# Editing a minibinder against a bacterial WGR domain protein

The target was a WGR domain-containing protein from Burkholderiaceae, and the sequence used may be just one domain of it. Its binding site combined a stretch of beta strands with a loop bearing neighboring phenylalanines.

Target sequence: MIAVPPIDLKQGHVARWESTTRFYELRLFRDFFGSPVALRSWGQKDGTRIRTLQTILEADHECAPLFRLVIKRMRGRPYTLCKIC

Starting minibinder, 92 residues: SYEATQAERQRERKSLKRQIIAKAKDPAKALRKVKRISKRANNLIRKVEESPNYSEDKILKIGAETLDTLKALLASGGEMEVPEVHDSDLNN

The binder's three helices gathered around target Phe32 and Phe33. Helix 2 also met target Asp31, Gln54 and Ile56 on the strands, and a C-terminal tail lay against target Leu53.

A script chose the edits, making each mutant from the running best. All structures and binding effects here, however believable, were computed rather than measured. Target residues are labeled as such, and all others belong to the binder.

## The tail and the rim of the site

The first mutant paired p.Lys14Leu with p.Ser88Asn. Lys14 in helix 1 had rested on target Phe33, while Ser88 in the tail had grazed target Arg51 and Thr52. The pair was predicted to be neutral, so the starting design stayed. Leu14 only brushed the ring and Asn88 remained peripheral, suggesting that neither original side chain was essential.

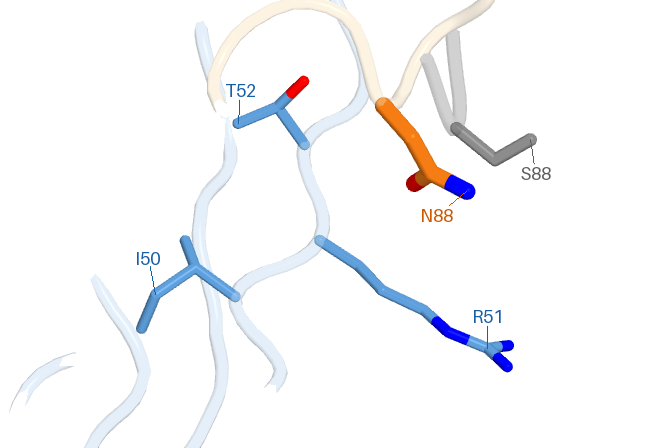
The p.Ser88Asn edit, with the old side chain gray, the new one orange, and target Ile50, Arg51 and Thr52 blue. Each close-up shows one of several predicted models, with close polar atoms joined by dashes; the discussion ignores those that don't recur across predictions.

Next came p.Asp87Ser and p.Asn92His, both in the tail. Asp87 had packed against target Leu53, and Asn92 had skimmed target Gly47 and Ile50. Predicted binding was about the same, and neither edit was kept. Ser87 lightly touched target Thr52 and His92 found no lasting partner, so the old contacts probably contributed little.

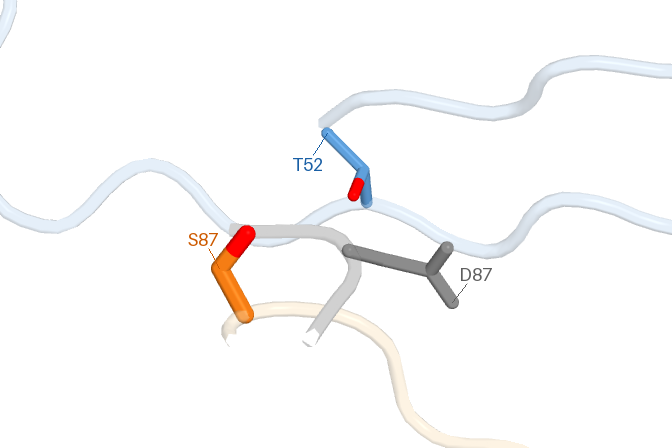
The p.Asp87Ser edit near target Thr52, with the old binder overlaid on the new pose.

The third mutant combined p.Arg13His, p.Ile59Glu and p.Asp87Glu. Arg13 in helix 1 had touched both target phenylalanines and hydrogen-bonded to the backbone of target Phe32. Ile59 in helix 3 had no steady contact, and Asp87 lay on target Leu53. This mutant was expected to be a far stronger binder and became the running best.

His13 packed against target Phe33, while both glutamates made only glancing contacts. Meanwhile Tyr2 and Arg9 settled onto target Phe32, and Gln6 bonded to its backbone. A shorter residue 13 may have let helix 1 close around the loop, though no edit was tested alone.

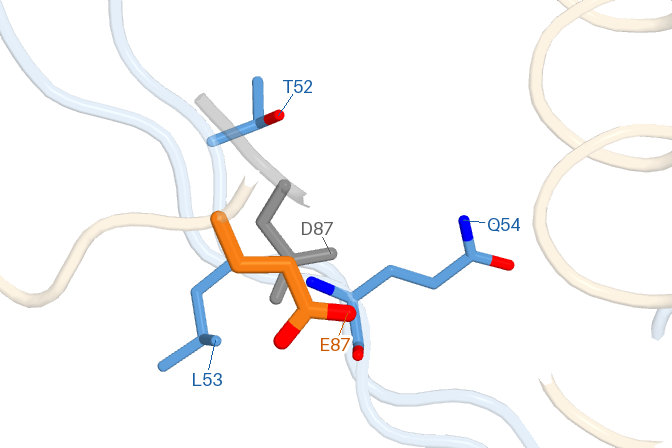
The p.Asp87Glu edit beside target Thr52, Leu53 and Gln54.

Aromatic rings arrived with p.Arg9Trp, p.Lys35Tyr and p.Ser88Tyr. Arg9 had leaned on target Phe32, Lys35 in helix 2 had formed a salt bridge with target Glu58, and Ser88 had grazed target Arg51. The set was predicted to be deleterious and was dropped. Trp9 still met target Phe32, and Tyr88 packed against target Arg51. Tyr35 touched target Ile56 but replaced the salt bridge with a hydrogen bond, and losing that charge pairing may have outweighed the added packing.

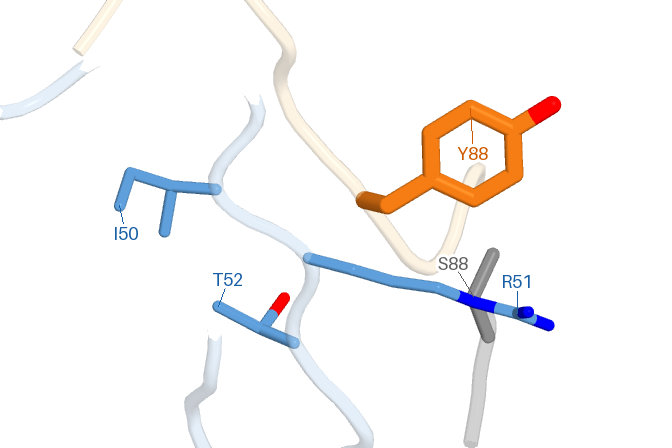
The p.Ser88Tyr edit near target Ile50, Arg51 and Thr52, with the old binder overlaid on the new pose.

The edits p.Leu90Met and p.Asn92Asp changed tail residues that had no stable partners. Their predicted effect was neutral, leaving the running best unchanged. Met90 reached target Tyr24 and Trp42, and Asp92 formed a salt bridge with target Arg73. Pinning down a flexible tail may have cost as much as those contacts returned.

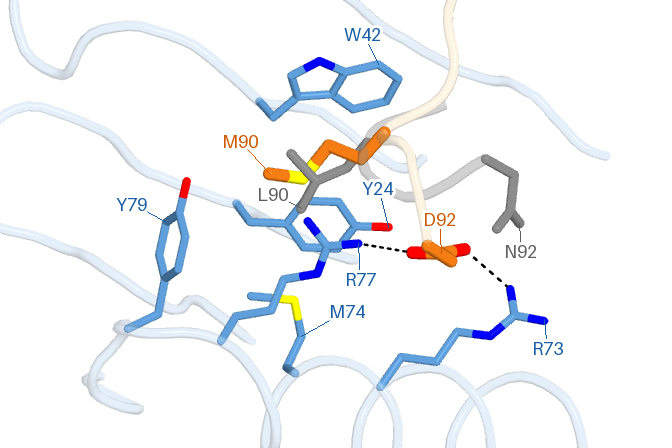
The p.Leu90Met and p.Asn92Asp edits with target residues including Tyr24, Trp42 and Arg73.

## Around the phenylalanine loop

Another mutant carried p.Tyr2Val, p.Lys39Thr and p.Ile45Met. Tyr2 in helix 1 and Ile45 in helix 2 had both contacted target Phe32. Lys39 had lain across target Gln54 and Ile56, bonding to the former's backbone. A weaker binder was expected, and the edits were discarded. Met45 kept its contact, but Val2, Gln6 and Leu60 no longer held target Phe32, and Thr39 retained only packing against target Gln54. The shorter side chains at 2 and 39 probably lacked the reach.

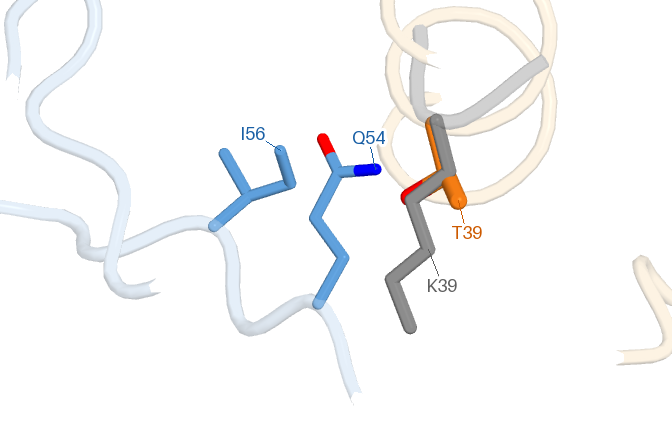
The p.Lys39Thr edit beside target Gln54 and Ile56.

Then p.Gln10Ile was joined by p.Glu59Tyr. Gln10 in helix 1 had hydrogen-bonded to the backbone of target Phe32 and packed against target Phe33 and Gly34, while Glu59 had just reached target Phe32. The edits were predicted to be deleterious and were not kept. Ile10 preserved the packing, but its side chain could not hydrogen-bond. Tyr59 moved onto target Phe32 as Tyr2 and Gln6 left it, perhaps through competition for space.

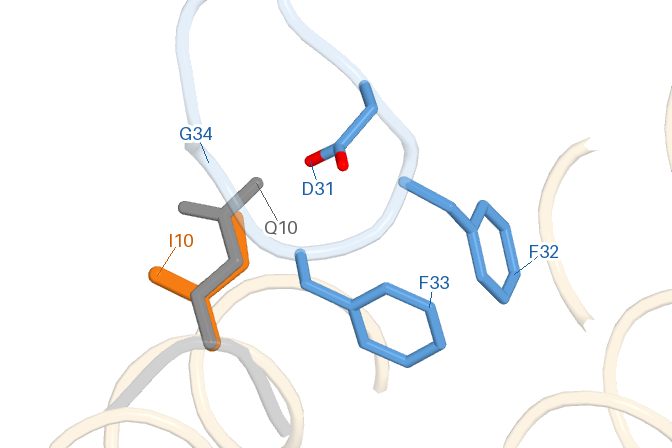
The p.Gln10Ile edit with target Asp31, Phe32, Phe33 and Gly34.

The following mutant introduced p.Ala41Ile, p.Asp89Ser and p.Leu90Tyr. Ala41 in helix 2 had sat against target Phe33, whereas the two tail residues had no regular contacts. It was expected to be a far weaker binder and was set aside. Ile41 still touched target Phe33 and the edited tail residues stayed free, but the binder shifted, taking Tyr2, Arg9 and Leu60 off target Phe32. The branched isoleucine may have acted as a wedge in a space suited to a methyl group.

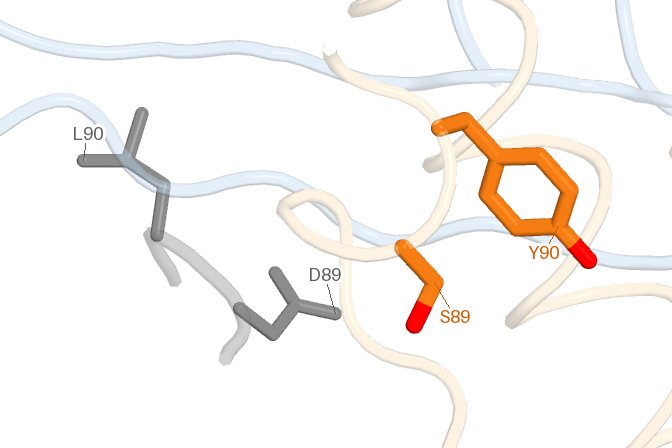
The p.Leu90Tyr and p.Asp89Ser edits, with the old binder overlaid on the new pose and no target residue near enough to draw.

With p.Arg9Tyr and p.Ser38Thr, helices 1 and 2 changed together. Arg9 had rested on target Phe32, and Ser38 had only brushed target Ile56. The pair was predicted to be beneficial and was carried forward in the new running best. Tyr9 packed against target Phe32, and Thr38 against target Phe33 and Ile56. Threonine's extra methyl group plausibly filled a small hydrophobic gap while tyrosine offered ring-to-ring contact, but their contributions could not be separated.

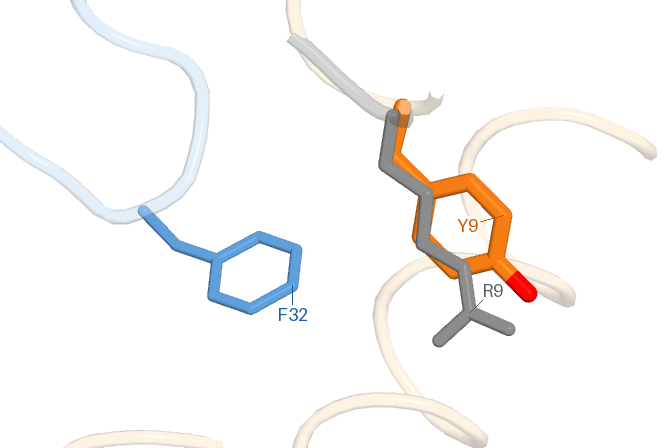
The p.Arg9Tyr edit next to target Phe32.

## Where the loop meets the strands

In helix 2, p.Lys39Asn and p.Asn42Pro accompanied the tail edit p.Leu90Met. Lys39 had engaged target Gln54 and Ile56, Asn42 had hydrogen-bonded to target Asp31 and Gln54, and Leu90 had been unengaged. Predicted to be strongly deleterious, the combination was dropped. Asn39 kept the old partners and Met90 found none. Pro42 touched target Phe29 and Gln54 without the hydrogen bonds, a likely cost on top of proline's tendency to distort helices.

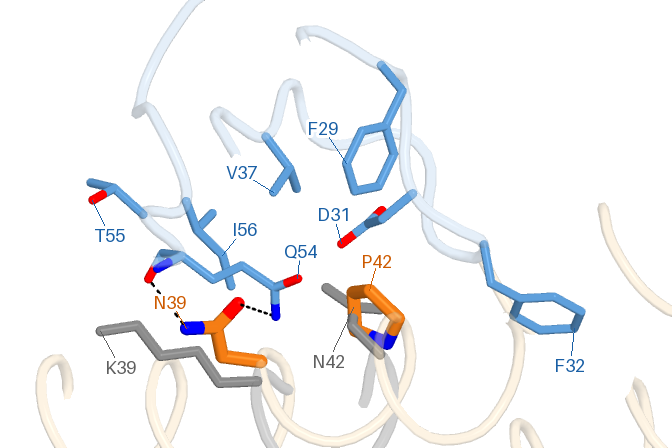
The p.Asn42Pro and p.Lys39Asn edits with target residues including Phe29, Asp31, Gln54 and Ile56.

Both p.Tyr2Trp and p.Ile45Thr replaced residues that had packed against target Phe32. The mutant was expected to be a weaker binder and was not retained. Trp2 held its contact, but Thr45 did not, and Thr38 slipped off target Phe33. A smaller, more polar residue 45 probably left the target's ring less well covered.

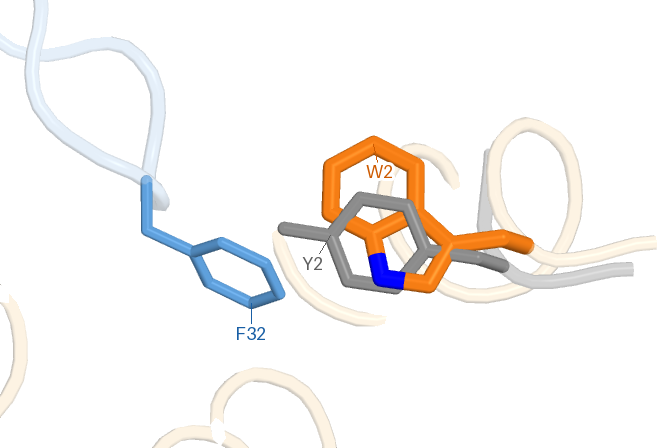
The p.Tyr2Trp edit next to target Phe32.

The next pair was p.Lys17Arg and p.Asn42Tyr. Lys17 in helix 1 had formed a salt bridge with target Glu58, and Asn42 had linked target Asp31 and Gln54. The prediction was a far weaker binder, so the running best stood. Arg17 preserved the salt bridge, making position 42 the likelier cause. Tyr42 exchanged hydrogen bonds for packing against target Phe29 and Gln54, while Thr38 and Ala41 lost target Phe33.

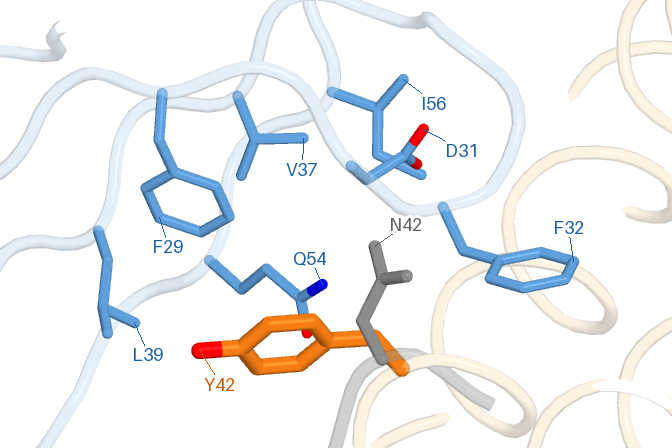
The p.Asn42Tyr edit with target residues including Phe29, Asp31 and Gln54.

A further mutant combined p.Asn42Arg, p.Glu87Phe and p.Leu90Phe. Asn42 had bonded to target Asp31 and Gln54, Glu87 had lain on target Leu53, and Leu90 had no partner. These edits were predicted to be strongly deleterious and were discarded. Neither new phenylalanine engaged the target. Arg42 packed widely and formed a salt bridge with target Asp31, yet Lys35 and Lys39 lost hydrogen bonds and Thr38 left target Phe33. Complementary charge apparently could not make up for extra bulk.

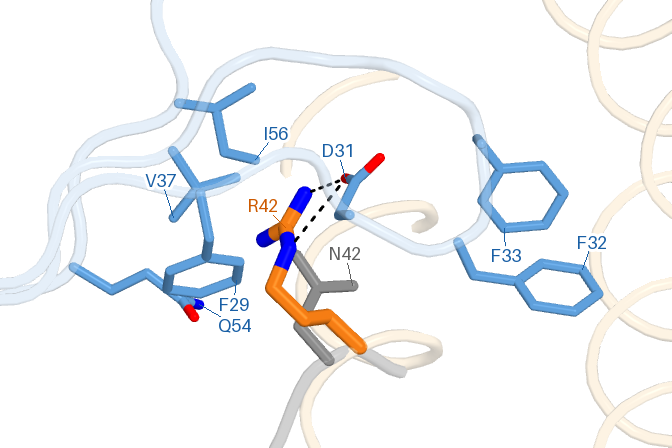
The p.Asn42Arg edit with target residues including Phe29, Asp31, Val37, Gln54 and Ile56.

## The helical face and the tail together

The edits p.Gly63Ser and p.Leu90Asp altered a helix 3 glycine that had skimmed both target phenylalanines and the unengaged tail leucine. They were predicted to be neutral and were not adopted. Ser63 packed against both rings, and Asp90 met target Tyr24 and Trp42, hydrogen-bonding to the tyrosine. Thr38 lost target Phe33, possibly offsetting these gains.

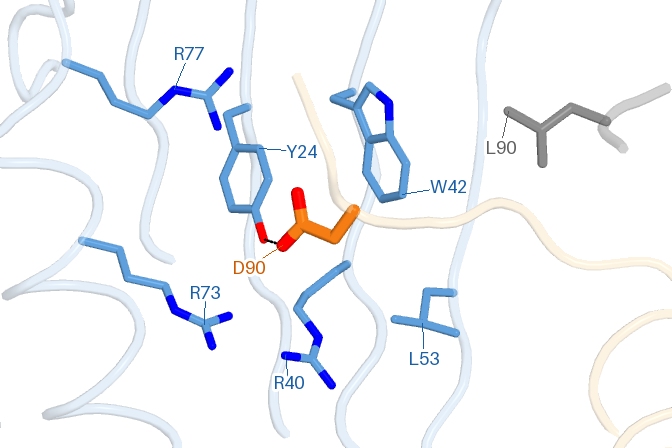
The p.Leu90Asp edit with target residues including Tyr24 and Trp42, and the old binder overlaid on the new pose.

Then p.Asn42Tyr returned, now with p.Glu87His and p.Leu90Trp. As before, Asn42 had bridged target Asp31 and Gln54, Glu87 had touched target Leu53, and Leu90 had been free. This mutant was expected to be a weaker binder and was dropped. The new tail residues made only faint contacts, and Tyr42 again lacked the hydrogen bonds, probably crowding helix 2 as well. The contacts did not clearly explain why the penalty was smaller than in the earlier Tyr42 mutant.

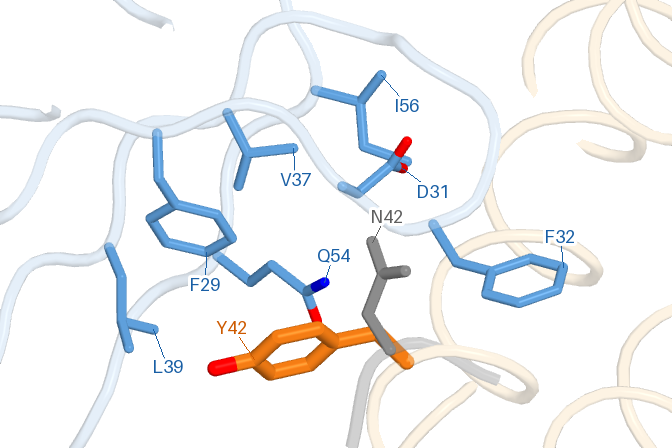
The p.Asn42Tyr edit amid target residues including Phe29, Asp31, Val37 and Gln54.

Another combination was p.Lys39Arg, p.Asn43Leu and p.Glu87Pro. Lys39 and Asn43 in helix 2 had both hydrogen-bonded to target Gln54, and Glu87 had rested on target Leu53. Predicted binding hardly changed, and the running best remained. Arg39 still spanned target Gln54 and Ile56, Leu43 grazed target Gln54, and Pro87 met target Thr52. Arginine seemed a fair substitute for lysine, and the Asn43 bond looked dispensable.

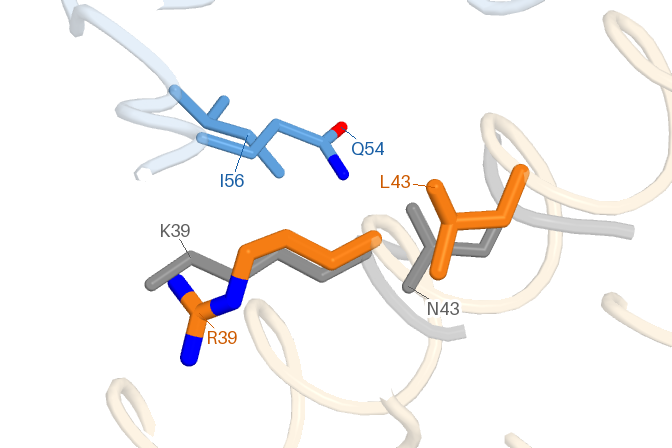
The p.Lys39Arg and p.Asn43Leu edits beside target Gln54 and Ile56.

Two amides changed in p.Gln10Met and p.Asn42Gln. Gln10 had bonded to the backbone of target Phe32, and Asn42 to target Asp31 and Gln54. A far weaker binder was expected, and neither edit was kept. Met10 packed against target Phe33 and Gly34 without the bond. Gln42 held target Asp31 but lost target Gln54, while Thr38 and Ala41 came off target Phe33. Even one extra methylene at 42 may have been too much, although Met10 could share the blame.

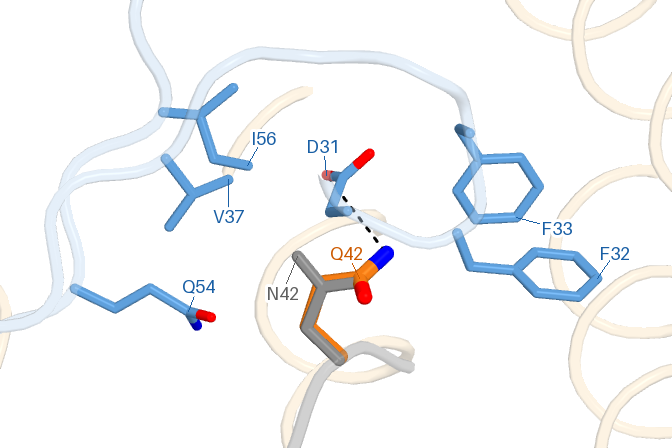
The p.Asn42Gln edit with target residues including Asp31, Phe33 and Gln54.

The pair p.His13Asn and p.Leu90Ile replaced a histidine lying on target Phe33 and a leucine with no lasting contact. It was predicted to be deleterious and was set aside. Asn13 still touched target Phe33, and Ile90 reached target Trp42. However, Lys17 lost its salt bridge, Lys35 its bond to the backbone of target Ile56, and Thr38 its contact with target Phe33. The histidine ring may have helped seat the surrounding interface.

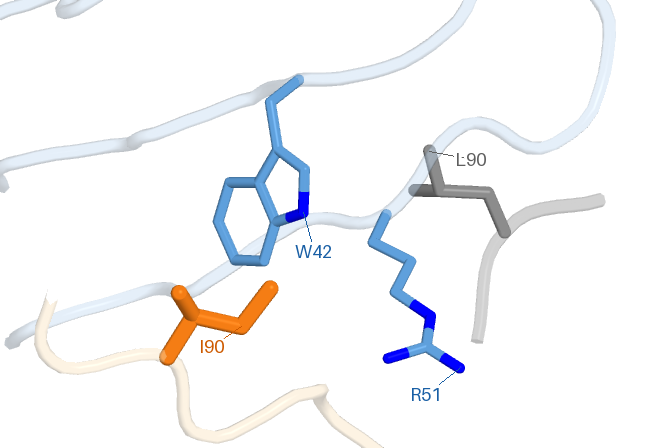
The p.Leu90Ile edit near target Trp42 and Arg51, with the old binder overlaid on the new pose.

## The whole interface

The best design overall carried p.Arg13His, p.Ile59Glu and p.Asp87Glu from the third mutant, plus p.Arg9Tyr and p.Ser38Thr from the ninth. It was expected to be a far stronger binder than the start, and its interface was modeled with confidence.

Final sequence: SYEATQAEYQREHKSLKRQIIAKAKDPAKALRKVKRITKRANNLIRKVEESPNYSEDKELKIGAETLDTLKALLASGGEMEVPEVHESDLNN

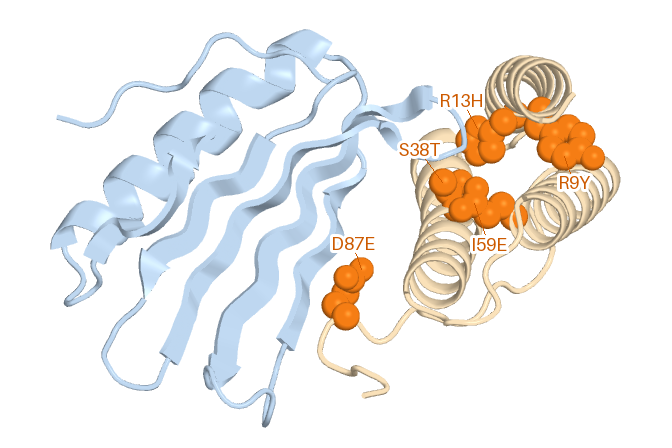
The final complex, with the target pale blue, the binder pale orange, and side chains that differ from the start as orange spheres.

The predictions favored a snug enclosure for the target's phenylalanines. Aromatic and aliphatic side chains (Tyr2, Tyr9, Ile45 and Leu60) surrounded target Phe32, while His13 and the compact Thr38, Ala41 and Thr66 lined target Phe33. Glutamines at 6 and 10 supplied hydrogen bonds to the loop's backbone.

Along the strands, they favored a short amide, Asn42, between target Asp31 and Gln54. Every mutant that replaced it was predicted to bind more weakly, though each carried other edits too. A long lysine or arginine suited position 39, and positive charges at 17 and 35 complemented target Glu58.

New tail contacts brought no evident predicted gain. The changes the predictions argued against were added bulk at 41 or 42, proline at 42, a nonpolar side chain at 10, and smaller residues at 2, 13 or 45 that could loosen the fit around the target's rings.